The starting design was a 116-residue nanobody directed against a YbgC/FadM family acyl-CoA thioesterase from Halobacteriales. All structures and binding outcomes described here were computed predictions, not measurements.

Target sequence: MHDLYENDVRFEETDAQGIVFYGNYVTYQDEAFTEYLDAIGFDYQSFEDRDWDVHVVNVELDYRGSAEFRDRLVNAVRISAISESSLTFEYECRRKADDELLAEGSVTHVAVDESGSPTRIPDEFRDAVVEFQDEPPEPV

Starting nanobody, numbered sequentially along the chain: QLQLVESGGGLVQAGGSMRLSCAASGSIIGILMGWHRQAPGKQRELVAAIVDVTIMYDDSVKGRFTISRDNTKNTVYLQMNSLKVEDTAVYYCARNEDLNGKKRYWGQGTQVTVSS

Computed backbone of the complex, before any changes:
């Protein structure tokens, strides 16, 4: 996995007990995946010129521990599987100070064409992922 | 006025199954809905939550519990399988009016008791 996104927990992201509310991990994983796409050359602006896009269709998060106001979080992503029209990434969020695992998850996206129908994930994307990651994704 | 009505609790033997329902008086589309539980002497803690295509589980229930919803009935479900004595708690439905957990509405709770 690559550590792609670091953030400081903000006060408004915490509940009345000073603990990061679970809903914020949805945002953190999405930001980390955005940084992944940027790192491999498929940022949001590059999709304006492409005939395909990715849409999230499933997010599953497992809560392992608690983060507090001003904790520094490290968010890591790897793409674990690429099929014909879908990709799955694994996500981990850790506290930087002690390396404690706070949340982890699995996110599935579907590639769609201009009509919104499932379409093949292009070879250029697959090649970029393989080149970026230490361990290639599994074909599915 | 928002209302959340839980149902489906009761007594069950360890290894058994039970399904909880939470009927909301308003739309749950785009709303972070959750199940929490409170065992005696403990704080109320997350069990599972759902918003749009996103599902969250506490690690202790992953693989055993399944959260789902029916947007047309404004209802959230918790399917609980392979129940353990430590799952014994009052289970509460939560509606989150913000994404930061600062404005939540709770149901009255339903007791789940798992006997050995």
């Amino acid at each position: 996995m690559h550590d792609l996104y670091e953030n400081d927990v903000r006060f408004e992201e915490t509940d009345a007990q000073g603990i990061v509310f679970y809903g914020n991990y949805v945002t953190y994983q999405d930001e980390a995946f955005t940084e992944y796409l940027d790192a491999i050359g498929f940022d949001y602006q590059s999709f304006e010129d492409r005939d395909w896009d990715v849409h999230v269709v499933n997010v599953e998060l497992d809560y392992r521990g608690s983060a507090e106001f001003r904790d520094r979080l490290v968010n890591a992503v790897r793409i674990s599987a690429i099929s014909e029209s879908s990709l799955t990434f694994e996500y981990e969020c850790r506290r930087k100070a002690d390396d404690e695992l706070l949340a982890e998850g699995s996110v599935t996206h579907v590639a769609v064409d201009e009509s919104g129908s499932p379409t093949r994930i292009p070879d250029e994307f697959r090649d970029a992922v393989v080149e970026f990651q230490d361990e290639p994704p599994e074909p599915v | 006025q928002l209302q959340l009505v839980e149902s489906g609790g009761g007594l069950v033997q360890a290894g058994g199954s039970m399904r909880l329902s939470c009927a909301a008086s308003g739309s749950i589309i785009g709303i972070l809905m959750g199940w929490h539980r409170q065992a005696p002497g403990k704080q109320r803690e997350l069990v599972a939550a759902i918003v749009d295509v996103t599902i969250m589980y506490d690690d202790s229930v992953k693989g055993r519990f399944t959260i789902s919803r029916d947007n047309t009935k404004n209802t959230v479900y918790l399917q609980m399988n392979s129940l353990k004595v430590e799952d014994t708690a009052v289970y509460y439905c939560a509606r989150n009016e913000d994404l930061n957990g600062k404005k939540r509405y709770w149901g009255q709770g339903t007791q789940v008791t798992v006997s050995s």

The binder's CDR2 lay along a target strand, with Val53, Ile55, Tyr57 and the framework residue Asp59 forming backbone hydrogen bonds to target Val59, Leu61 and Tyr63. Binder Met56 rested against target Tyr22, Val26 and Leu61, while CDR1 and CDR3 met target Phe21. Binder Asp59 and Lys62 formed salt bridges with target Arg64 and Asp62, respectively. Each trial mutated the best design so far, termed the parent.

## Trial 1

Relative to the parent, the Tyr57 to Arg variant was predicted to be the stronger binder. Arginine kept the backbone bonds to target Leu61 and Tyr63 and added salt bridges to target Glu60 and Asp62. Its positive charge probably suited this acidic strand better than a neutral ring did. The mutation was carried forward.

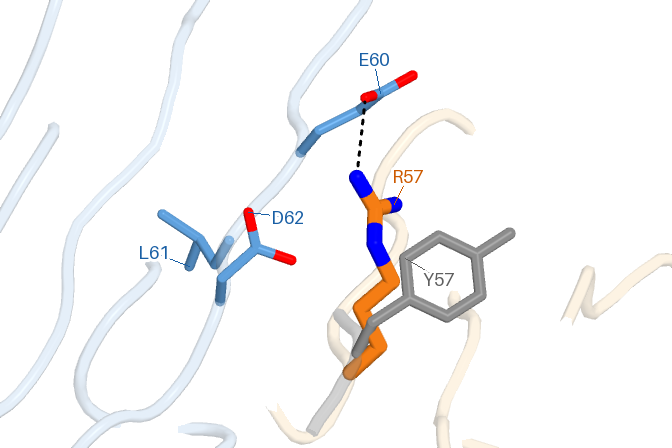
Tyr57 to Arg beside target Glu60, Leu61 and Asp62, with the old side chain gray, the new one orange and target residues blue. In every panel, a dashed line is a polar contact in that particular model; only those that persist from model to model count as bonds in the text.

## Trial 2

The net result of Thr54 to Ile with Asp58 to Thr was improved predicted binding. Isoleucine retained the contact with target Val59 and also reached target Val26, plausibly a better match for two nonpolar side chains. Binder position 58 only grazed target Tyr63 before and after. Both mutations were kept, although their contributions were not separated.

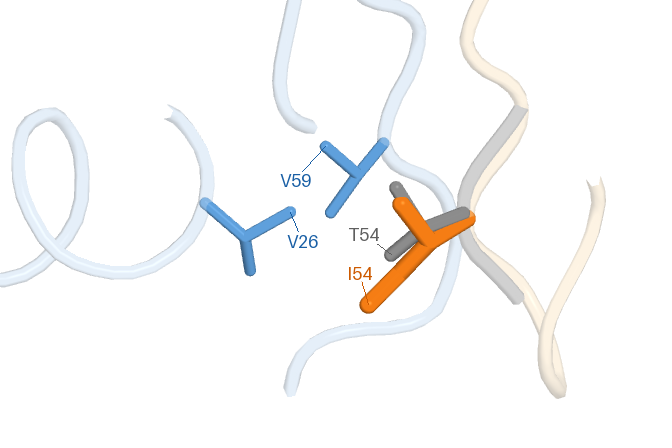
Thr54 to Ile beside target Val26 and Val59.

## Trial 3

Introducing Ile31 to Val and Arg104 to Glu left the nanobody a stronger predicted binder. Neither residue at binder position 31 made steady contact, and glutamate largely gave up arginine's packing against target Phe21. The benefit may have been indirect: binder Leu99 gained a backbone bond to target Asn24 and contact with target Val26, and binder Lys102 met target Glu12, although some contacts with target Tyr22 were lost. Both mutations were retained.

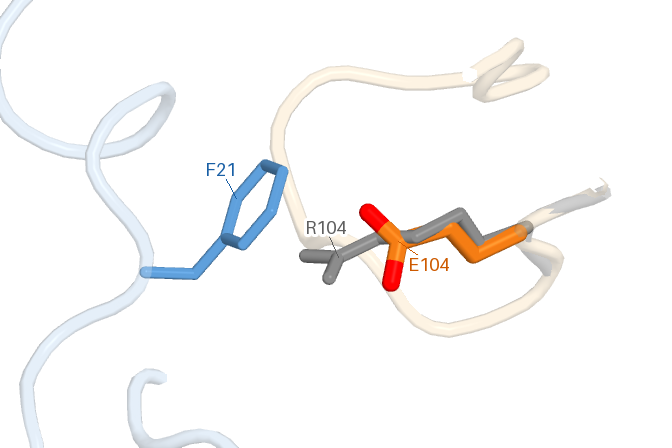
Arg104 to Glu beside target Phe21.

## Trial 4

Compared with the parent, the Arg57 to Tyr variant was expected to bind far more weakly. This reversion preserved the backbone pairing but removed the salt bridges to target Glu60 and Asp62, supporting a role for side-chain charge. The parent was kept.

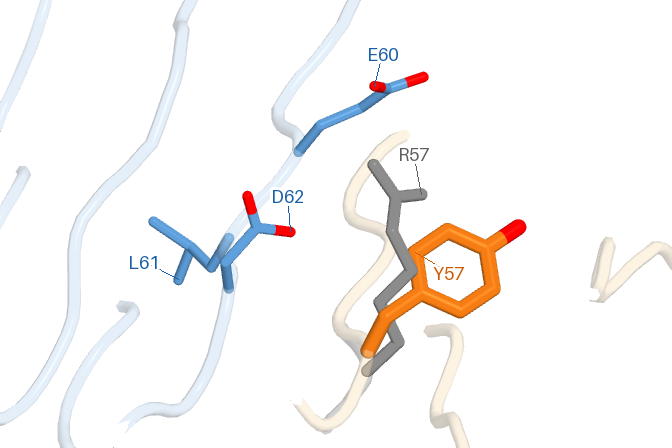
Arg57 to Tyr beside target Glu60, Leu61 and Asp62.

## Trial 5

The overall effect of Arg57 to Lys with Leu99 to Ile was much poorer predicted binding. Despite its charge, lysine did not reproduce the salt bridges, perhaps because it lacks arginine's broad guanidinium group. Binder Ile99 still touched target Gly23 but lost target Val26 and the backbone bond to target Asn24. Either mutation could have been responsible, and neither was kept.

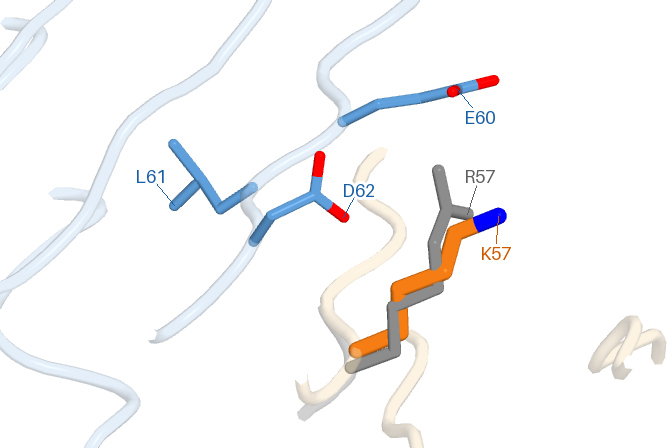
Arg57 to Lys beside target Glu60, Leu61 and Asp62.

## Trial 6

Changing Asn96 to Tyr and Asn100 to His left predicted binding about equal to the parent's. Tyrosine lay against target Phe21, as asparagine had. Histidine gained a hydrogen bond to target Asn24 while binder Leu99 lost its own, possibly an even exchange. The parent was unchanged.

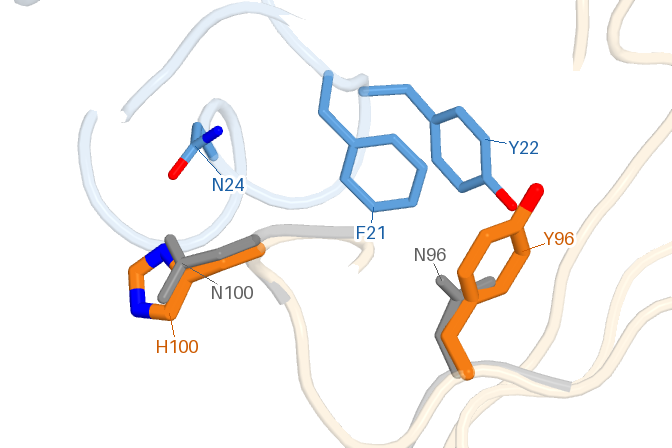
Asn96 to Tyr and Asn100 to His beside target Phe21, Tyr22 and Asn24.

## Trial 7

Against the parent, the Met56 to Ile variant was modelled as a far weaker binder. Isoleucine still met target Tyr22 and Leu61 but no longer reached target Tyr63, which also lost its contact with binder Leu46 and its backbone bond to binder Asp59. Methionine's longer, flexible side chain may have helped seat this end of the strand. The mutation was discarded.

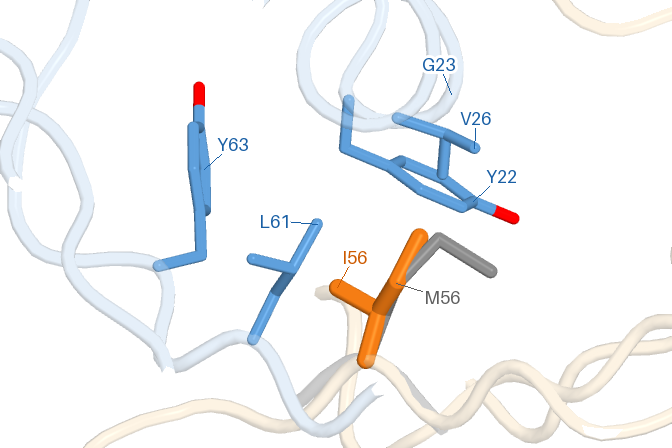
Met56 to Ile among target Tyr22, Gly23, Val26, Leu61 and Tyr63.

## Trial 8

The outcome of Ile54 to Val with Thr58 to Asp was a large loss of predicted binding. The nanobody could not be placed reliably on the target, so no new contacts could be assigned. Shortening the side chain that touched target Val26 and Val59 may have contributed, as may restoring a negative charge. Neither mutation was retained.

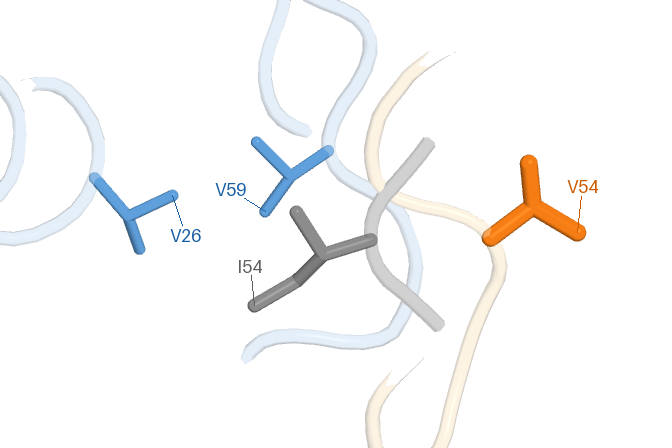
Ile54 to Val beside target Val26 and Val59.

## Trial 9

Mutating Leu32 to Tyr and Ile55 to Val made the nanobody a weaker predicted binder. Valine preserved the backbone bonds to target Val59 and Leu61. Tyrosine stayed on target Tyr22 but exchanged target Phe21 for Gly23, and binder Leu99 lost contact with target Val26. The larger ring may have disturbed local packing, though its effect was not isolated. The parent was kept.

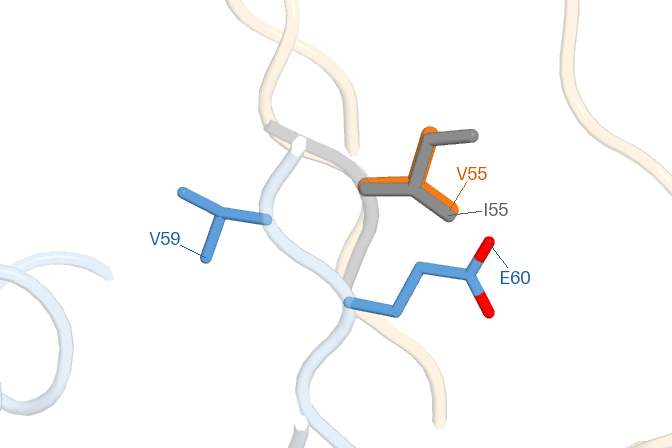
Ile55 to Val beside target Val59 and Glu60.

## Trial 10

Relative to the parent, the Ile54 to Leu variant was predicted to bind far more weakly. No dependable binding arrangement emerged to explain the loss. Because the two residues share size and nonpolar character, the site at target Val26 and Val59 was probably sensitive to side-chain shape. Isoleucine was retained.

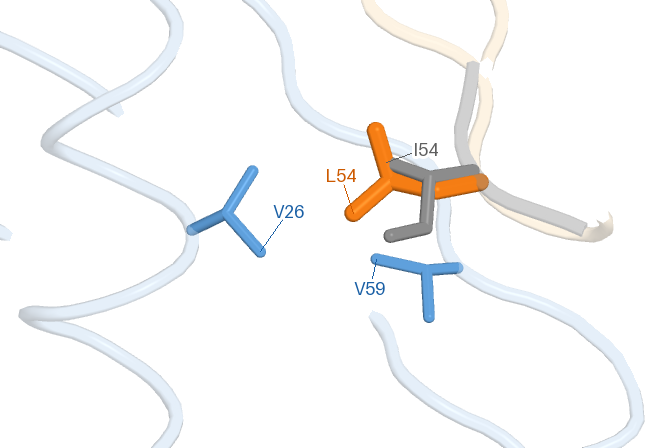
Ile54 to Leu beside target Val26 and Val59.

## Trial 11

The net effect of Ile54 to Leu with Ile55 to Phe was much poorer computed binding. The complex was again too uncertain for contacts to be read. Leucine alone had already caused a large loss, so phenylalanine's own effect remained unknown. Both mutations were discarded.

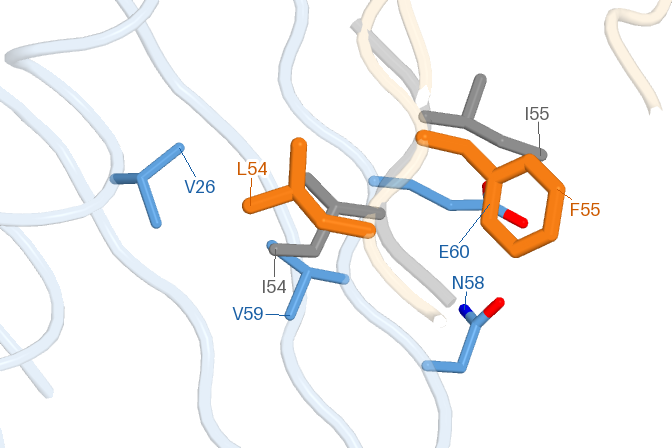
Ile54 to Leu and Ile55 to Phe beside target Val26, Asn58, Val59 and Glu60.

## Trial 12

Introducing Ala49 to Phe and Asn100 to His left a far weaker predicted binder. Phenylalanine kept alanine's contact with target Tyr22 and reached target Val26, but binder Met56 lost target Tyr22 and binder Leu46 lost target Tyr63. Histidine bonded to target Asn24, as in the neutral trial 6, making crowding by phenylalanine the likelier, though unproven, cause. The parent was kept.

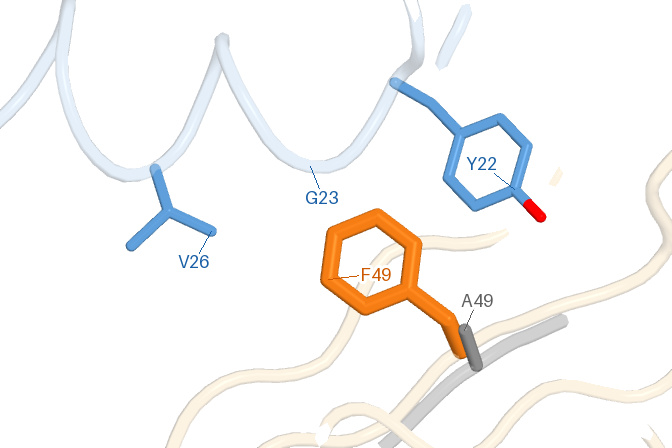
Ala49 to Phe beside target Tyr22, Gly23 and Val26.

## Trial 13

Compared with the parent, the variant carrying Val53 to Leu and Arg57 to Tyr was expected to be much the weaker binder. Backbone pairing survived, but leucine lost valine's contacts with target Val56 and Asn58, and tyrosine again gave up the salt bridges. Given trial 4, the loss of arginine could have sufficed. Neither mutation was carried forward.

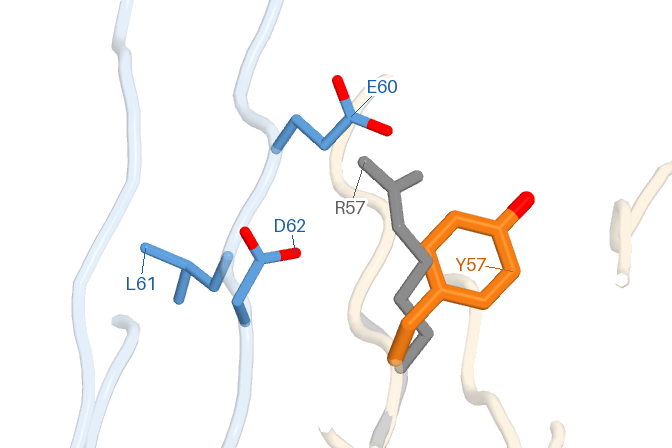
Arg57 to Tyr near target Glu60, Leu61 and Asp62.

## Trial 14

The result of Asn100 to Met was essentially unchanged predicted binding. Asparagine had only brushed target Phe21 and Asn24, and methionine made similarly marginal contact with target Glu12 and Phe21, suggesting that this position contributed little. The parent was retained.

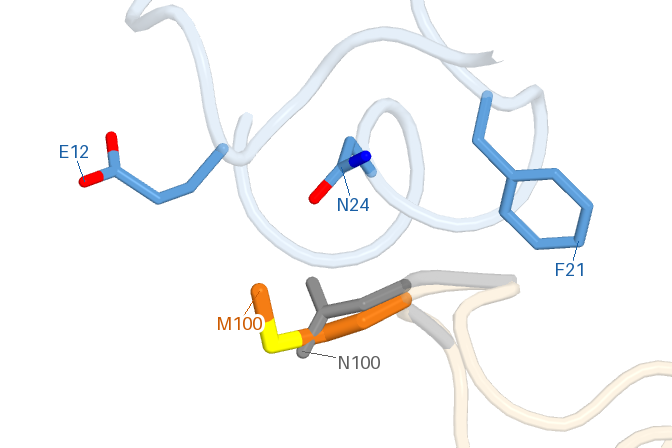
Asn100 to Met beside target Glu12, Phe21 and Asn24.

## Trial 15

Changing Leu32 to Val and Ala49 to Phe produced a far weaker predicted binder. The shorter valine lost leucine's contacts with target Phe21 and Tyr22. Phenylalanine spread across target Tyr22, Gly23 and Val26, while binder Arg57 lost its packing against target Asp62. Lost nonpolar contact and crowding may both have mattered, and both mutations were discarded.

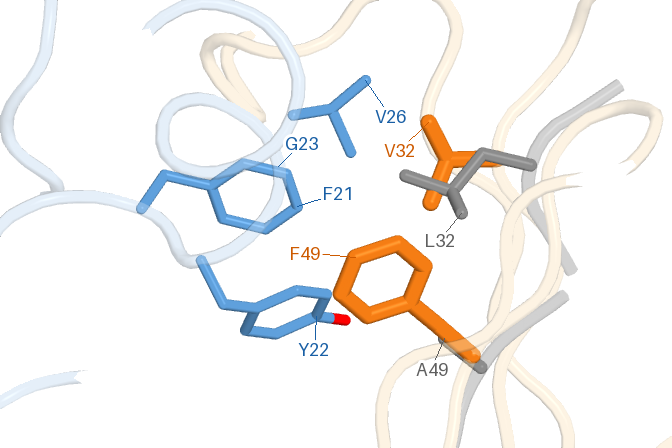
Leu32 to Val and Ala49 to Phe beside target Phe21, Tyr22, Gly23 and Val26.

## Final design and target preferences

The best design arose in trial 3 and was predicted to bind far better than the starting nanobody, with a confidently modelled interface. It carried Ile31 to Val, Thr54 to Ile, Tyr57 to Arg, Asp58 to Thr and Arg104 to Glu.

Final sequence: QLQLVESGGGLVQAGGSMRLSCAASGSIIGVLMGWHRQAPGKQRELVAAIVDVIIMRTDSVKGRFTISRDNTKNTVYLQMNSLKVEDTAVYYCARNEDLNGKKEYWGQGTQVTVSS

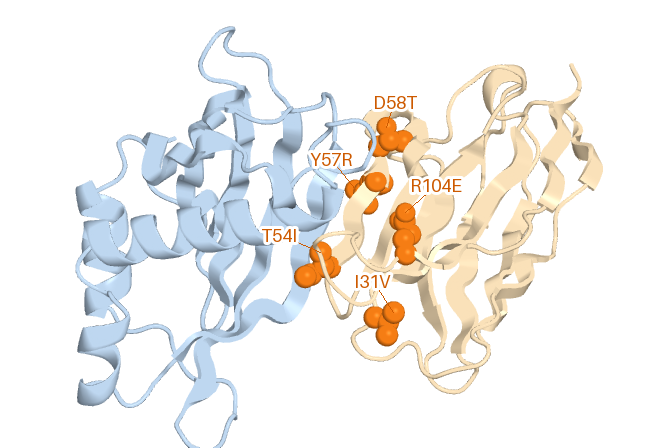
The final complex, with the target pale blue, the binder pale orange and side chains that differ from the start as orange spheres.

The predictions favored a binder whose CDR2 backbone paired with the target strand from Val59 to Tyr63. The clearest side-chain preferences were arginine at binder position 57, facing target Glu60 and Asp62; isoleucine at 54, against target Val26 and Val59; and methionine at 56, spanning target Tyr22, Leu61 and Tyr63. Less directly, paired mutations supported a small residue at binder position 49 and leucines at 32 and 99, covering the target surface from Phe21 to Val26. Binder positions 96 and 100 tolerated the changes tried.

The predictions argued against removing the binder's Arg57, shortening Met56, reshaping Ile54 or, with less certainty, placing a bulky ring at position 49. Along this strand, preserving charge or nonpolar character alone did not appear sufficient, and side chains also seemed to need the appropriate reach and shape.